Substitutions in a minibinder against a Bacteroidota polyketide cyclase family protein

The starting design is a 75-residue minibinder that rests its first and last helices on a largely hydrophobic face of its target, a Bacteroidota protein of the polyketide cyclase / dehydrase and lipid transport family.

Target sequence: MEVKKEIIVNKSITEVWEVLGNQYGEAYKWARGLYHSEAHGLPKISGAICSNRTCDTSFGKLQEEVRVFKANEQLSYEVVKGFPSFIETGVNNWYLNEIGANRTKVTMHFVGKTEGFMGVIMGPMMKMNLKKGLGQALSDFKFYVENDKPSPEKLKDNKKNSKKLKAVA

Starting design: PSLEELQSLLAYAHMMLDFVLDDEANAGDPDDDEIYDEETGGPDGRATDAEKAEFRKDKAFAVTVLTKLIEEKLQ

Computed backbone of the complex, before any changes:
């Protein structure tokens, strides 16, 4: 399955990369549905800040390994742990293209493979979930880069889930 | 698949439906969709009523299959 989306961020490519790449471990500060993230390990790729990232999401905990880290150009990471068993592989790719001095095109391209009978049954639902979630992530990313604060939707999601987690605990 | 895996997938199917249909998360103004979706060749949009109906059918089928497999494991 593939999901590919684009958004225009009204900031320079270096300002966009500061959040996307240099603050890779800090994504919990802007992405709704992501309640903690943390960079780990010694970089295996030149210029990268880490080898992997853990993410505490509304769907569970994920572990991601950095596959490409090209400043102002591309960030790619692969989910190596935490996807449901019907997902064989999943790679998220971010591409940056300068279209003006303070305008950057940000492309997100998720490429995944489902497996087995459960992949056939669960795959269409997972694709719809990714379409919604990646769209929300791009919108939140744009807001955060442009305004240097989390989006209103991110803040609302944090409050909703903070109450839910406290009630379960 | 093990009983534990089947139960995990069932829980995941419920979470996926809750996420797609969460009206509180979608309660904001949808008027300006700045996201371009490559598959549709146009602006990214909210799930249509038809897409939501199809999602409910897919989830209902998945739940039925998973429930039957879980029952077989418990026998």
């Amino acid at each position: 399955m593939e999901v590919k989306k684009e958004i225009i961020v009204n900031k320079s490519i270096t300002e966009v990369w500061e959040v996307l790449g240099n603050q890779y471990g800090e994504a919990y500060k802007w992405a709704r549905g992501l309640y903690h993230s943390e960079a780990h390990g010694l970089p295996k790729i030149s210029g990268a800040i880490c080898s992997n990232r853990t993410c505490d999401t509304s769907f569970g905990k994920l572990q991601e390994e950095v596959r490409v880290f090209k400043a102002n150009e591309q960030l790619s990471y692969e989910v190596v742990k935490g996807f449901p068993s019907f997902i064989e592989t999943g790679v998220n790719n971010w591409y940056l293209n300068e279209i003006g001095a303070n305008r950057t095109k940000v492309t997100m391209h998720f490429v995944g493979k489902t497996e087995g009978f459960m992949g056939v049954i669960m795959g269409p639902m997972m694709k719809m979930n990714l379409k919604k979630g990646l769209g929300q992530a791009l919108s939140d990313f744009k807001f955060y880069v442009e305004n240097d604060k989390p989006s209103p939707e991110k803040l609302k999601d944090n409050k909703k889930n903070s109450k839910k987690l406290k009630a379960v605990a | 698949p093990s009983l534990e895996e089947l139960q995990s997938l069932l829980a995941y199917a419920h979470m996926m439906l809750d996420f797609v249909l969460d009206d509180e998360a979608n309660a904001g103004d949808p008027d300006d969709d700045e996201i371009y979706d490559e598959e549709t060749g146009g602006p990214d949009g909210r799930a249509t009523d038809a897409e939501k109906a199809e999602f409910r059918k897919d989830k209902a089928f998945a739940v039925t299959v998973l429930t039957k497999l879980i029952e077989e494991k418990l026998q």

On binder helix 1, L9, Y12, M15, M16 and F19 cover a patch that includes target F59, F86, M118, M122 and M126. Binder helix 4 lies against target F117, I121, M125 and M128. The acidic stretch between these helices reaches several target lysines and pairs its backbone with the target strand at K4 and E6. All structures and binding effects here come from computation, not from experiment.

Each step alters the current lead, the best binder so far.

Step 1. Problem: Should D22V be considered a gain-of-binding variant? Solution: No, it is predicted to lose binding. In a binder loop, D22 forms a salt bridge with target K160, while the uncharged valine finds no lasting partner. Backbone hydrogen bonds from helix 1 to target N129 and K132 also disappear, so the cost may go beyond charge. The starting design remains the current lead.

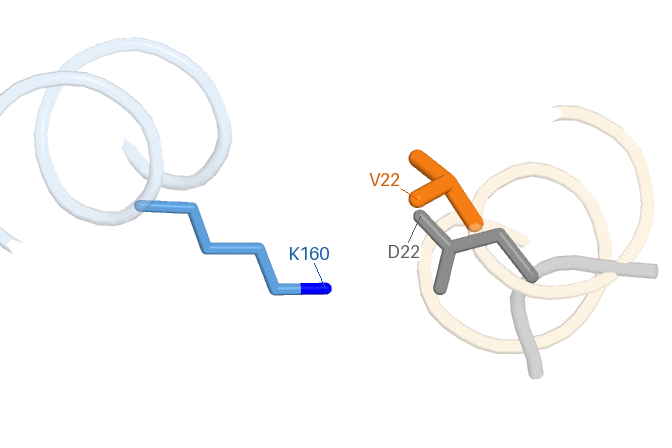
D22V beside target K160, with the old side chain gray, the new one orange and the target residue blue. The close-ups each come from a single predicted structure, whose polar contacts are dashed; the text follows the consensus of the predictions, so the two can differ.

Step 2. Problem: If the binder carried M15R/F19H/D22F, would its binding get stronger? Solution: No, it is expected to weaken instead. On helix 1, M15 rests against target F59, which arginine only grazes. F19 nestles among target F59, N129, K132, G133 and Q136, but histidine holds none of them, and F22 gives up the bridge to target K160. Both lost packing and lost charge pairing probably contribute. The set is dropped.

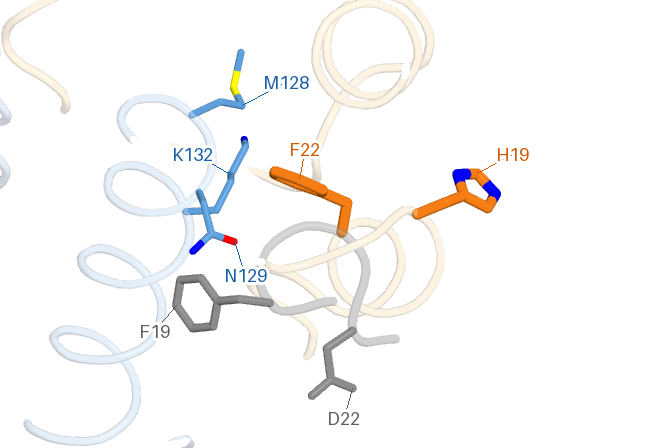
F19H and D22F near target M128, N129 and K132, with the old binder overlaid on the new pose.

Step 3. Problem: Would L17A strengthen how the binder grips the target? Solution: Yes, it greatly strengthens predicted binding. L17, on helix 1, has no stable target partner, and alanine merely brushes target M125. Binder A13 gains contact with target M125 and binder D58 with target P124, while polar links to target N129 and K131 go. These modest changes hardly explain so large a gain, though a smaller side chain may let the helices settle better. L17A is carried forward.

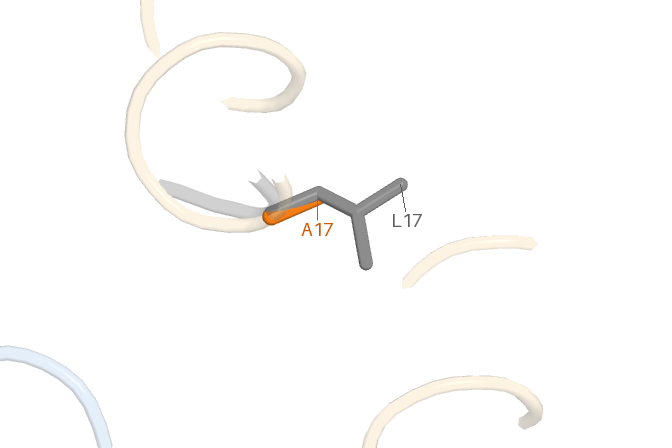
L17A, with no target residue near enough to draw.

Step 4. Problem: Should L9I/A25D/D31I count as a gain-of-binding variant? Solution: No, the computed effect is neutral. Isoleucine keeps the hydrophobic contacts of L9 with target F86, M118 and M122. Position 25, on helix 2, stays at the fringe of target K132 and Q136. On helix 3, I31 meets target S139 and K142 where aspartate is unengaged, but losses elsewhere may offset this. None is kept.

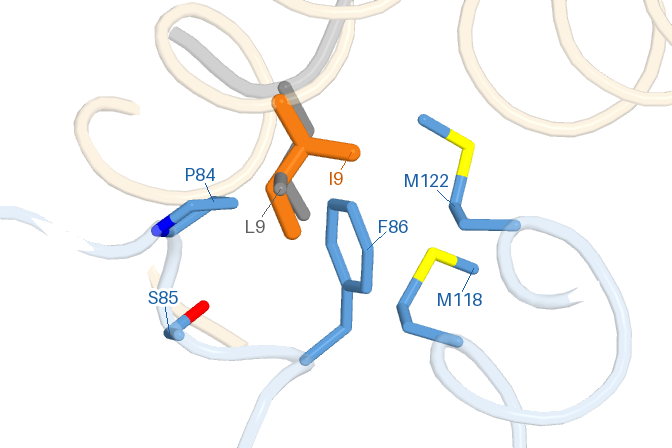
L9I among target P84, S85, F86, M118 and M122.

Step 5. Problem: If the binder carried F19Y, would it bind more strongly? Solution: No, modelled binding stays about the same. Tyrosine preserves the ring's contacts and adds hydrogen bonds to target Q136 and the backbone of target G133. These may only repay the cost of taking its hydroxyl out of water. F19 stays.

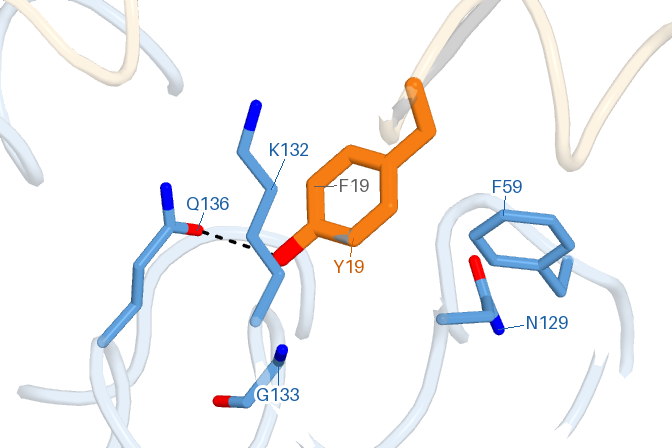
F19Y among target F59, N129, K132, G133 and Q136.

Step 6. Problem: Would V65E tighten the binder's grip? Solution: No, predicted binding stays roughly where it was. V65, on helix 4, lies against target F117 and I121. Glutamate keeps only the latter, which binder A62 now also meets. The position seems to tolerate a charge, but V65 is retained.

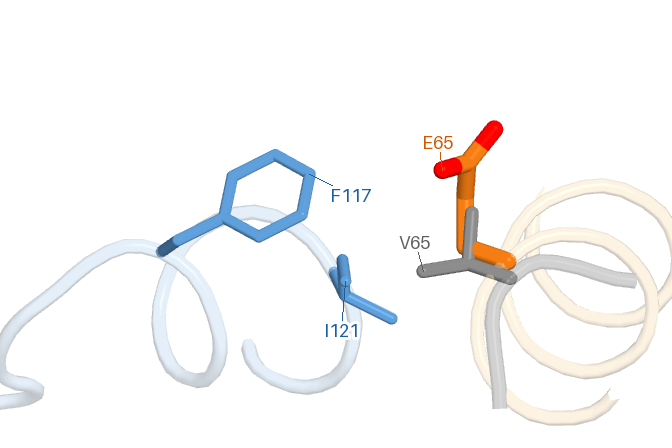
V65E next to target F117 and I121.

Step 7. Problem: Should L9P/D22E/Y36H be considered a gain-of-binding variant? Solution: No, it shows a large predicted loss. P9 keeps leucine's neighbors, and E22 bridges to target K160, which D22 only skims in the current lead. However, H36 loses the backbone pairing that loop residue Y36 makes with target E6. The binder shifts, and its I35 leaves target K5 and G135. Proline may also distort helix 1, so no single substitution can be blamed. All are discarded.

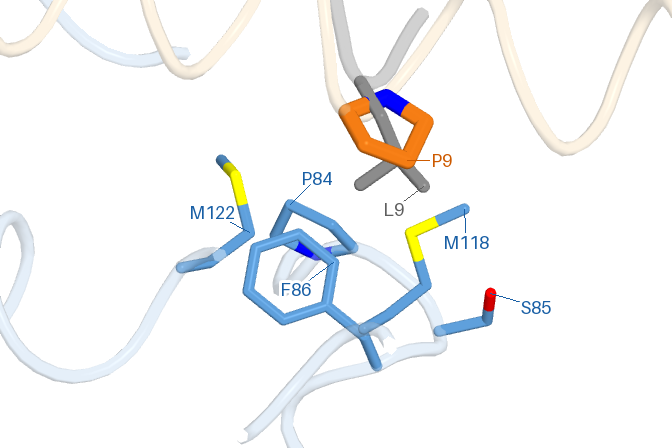
L9P among target P84, S85, F86, M118 and M122.

Step 8. Problem: If the binder carried D44G/A47L/K59Y, would its binding get stronger? Solution: Yes, it is predicted to get stronger. In the long loop, G44 replaces aspartate's salt bridge to target K5 with a backbone hydrogen bond. A47 scarcely reaches target M128, whereas the larger leucine leans on target K132. On helix 4, Y59 meets target M125 as lysine does. Added nonpolar surface and a more pliable loop may help, though the effects cannot be separated. All three join L17A in the current lead.

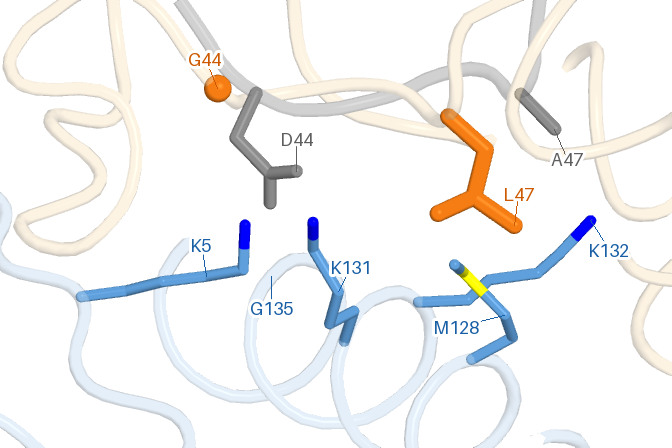
D44G and A47L with target K5, M128, K131, K132 and G135.

Step 9. Problem: Would E39D strengthen the binder's hold? Solution: No, computed binding is about level. Either acid at this loop position forms salt bridges with target K127 and K131, suggesting that the shorter reach is enough. E39 stays.

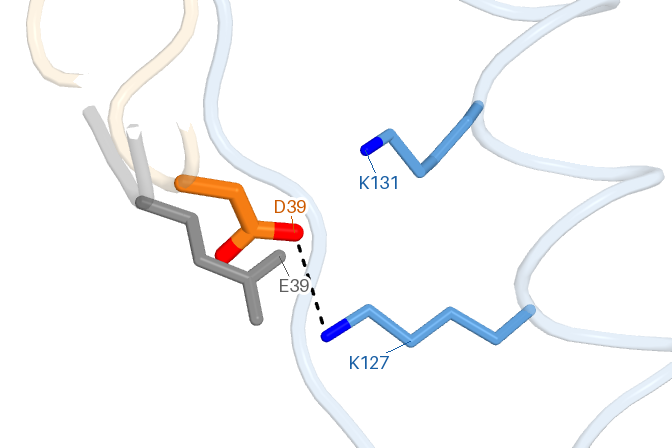
E39D with target K127 and K131.

Step 10. Problem: Is N26H a gain-of-binding variant? Solution: No, it is predicted to be neutral. On helix 2, N26 hydrogen-bonds to target K132, while histidine makes only glancing contact. Binder D29 also loses its bridge to that lysine, so these links appear dispensable. N26 is retained.

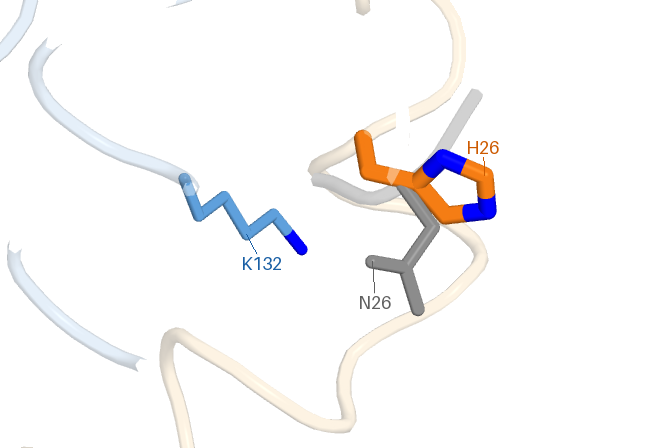
N26H beside target K132.

Step 11. Problem: With E5Q, would binding get stronger? Solution: No, it is expected to stay much the same. Neither glutamate nor glutamine engages the target from this early part of helix 1, which probably explains why removing the charge matters little. The current lead is unchanged.

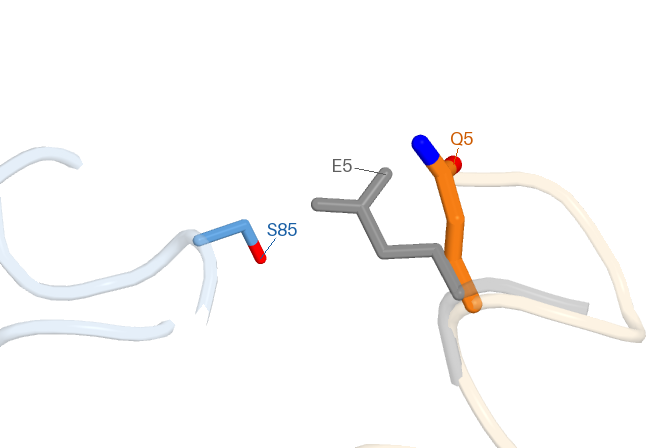
E5Q near target S85.

Step 12. Problem: Would E51D strengthen the grip? Solution: No, modelled binding hardly moves. On helix 4, the shorter acid still touches target M128 and pairs with target K131. Binder E39 loses its own bridge to that lysine, at no evident cost. E51 stays.

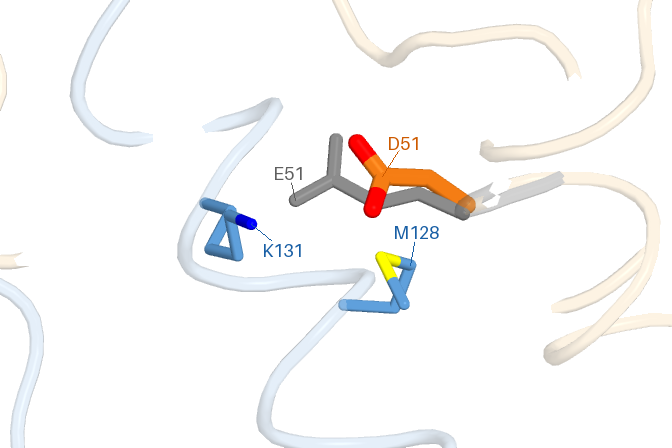
E51D with target M128 and K131.

Step 13. Problem: Should E5L be considered a gain-of-binding variant? Solution: No, the prediction is neutral. Unlike glutamate, leucine just reaches target S85, probably burying too little surface to matter. Binder Y12 gains contact with target F86, while binder E39 releases target K131. The substitution is set aside.

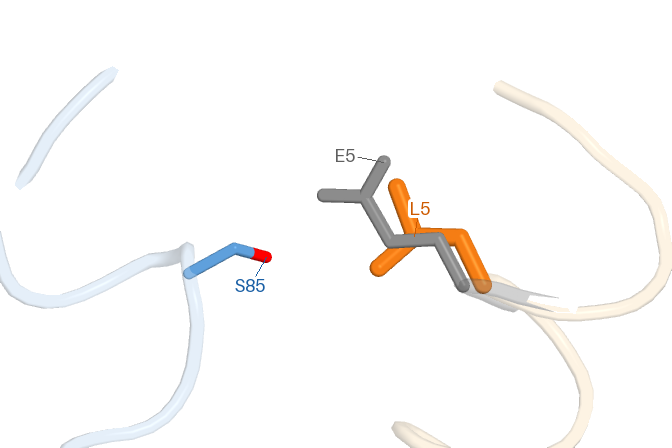
E5L near target S85.

Step 14. Problem: If the binder carried E38R, would it bind more tightly? Solution: No, predicted binding stays about the same. Reversing this loop residue's charge moves its salt bridge from target K4 to target E6, and its backbone pairing with target K4 survives. The strand apparently accommodates either charge. E38 is kept.

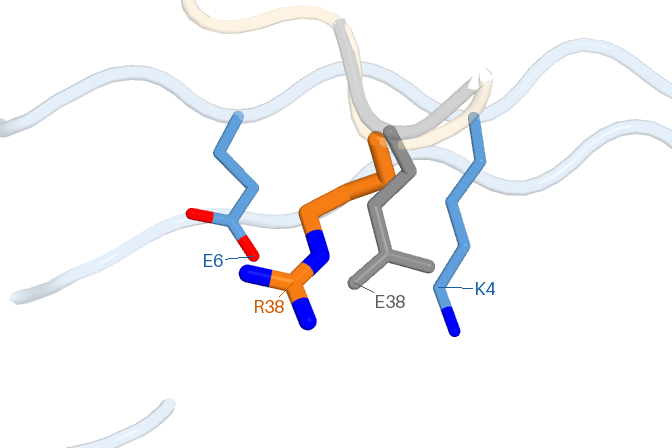
E38R alongside target K4 and E6.

Step 15. Problem: Would D32L strengthen how the binder grips the target? Solution: Yes, it strengthens predicted binding. On helix 3, D32 has no firm target contact, whereas leucine settles against target S139. Binder N26 switches its hydrogen bonding from target K132 to target R32 and Q136, and the backbone of binder D22 bonds to target K132. The new packing may seat this region better, despite other polar links being lost. D32L is carried forward.

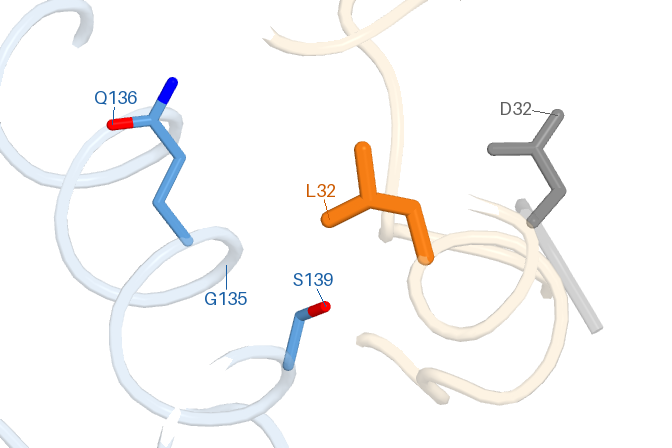
D32L near target G135, Q136 and S139, with the old binder overlaid on the new pose.

The best design overall carries L17A/D32L/D44G/A47L/K59Y. It is predicted to bind far better than the start, with a confidently modelled interface.

Final design: PSLEELQSLLAYAHMMADFVLDDEANAGDPDLDEIYDEETGGPGGRLTDAEKAEFRKDYAFAVTVLTKLIEEKLQ

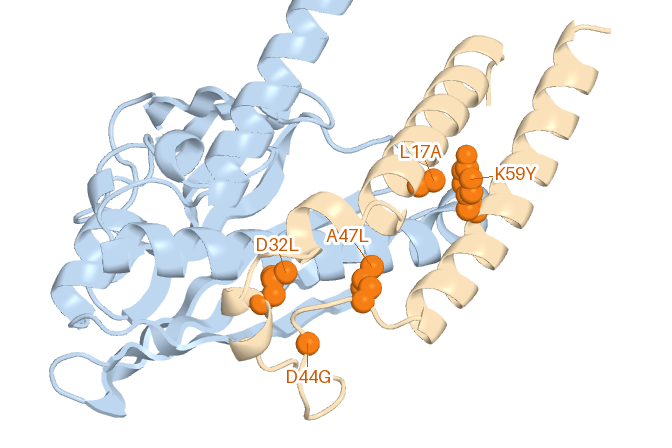
The final complex, with the target pale blue, the binder pale orange and side chains that differ from the start as orange spheres.

The predictions favor a binder that covers the target's methionine-rich face with hydrophobic side chains: L9, Y12, M15, M16 and V20 on helix 1, and F55, F61 and L66 on helix 4. Binder position 19 suits phenylalanine or tyrosine, and position 17 does much better with alanine than leucine. Leucine is favored at binder position 32, as are G44, L47 and Y59 taken together.

Around this core, the predictions favor keeping binder D22 near target K160, acids facing the other target lysines, and the backbone pairing of binder Y36 and E38 with the target strand. Binder positions 5, 26, 38, 39, 51 and 65 tolerate the substitutions tried, and extra hydrogen bonds alone need not help. The predictions argue against valine at binder position 22, and against combinations that put polar residues at 15 and 19 or bring proline into helix 1 while undoing the strand pairing.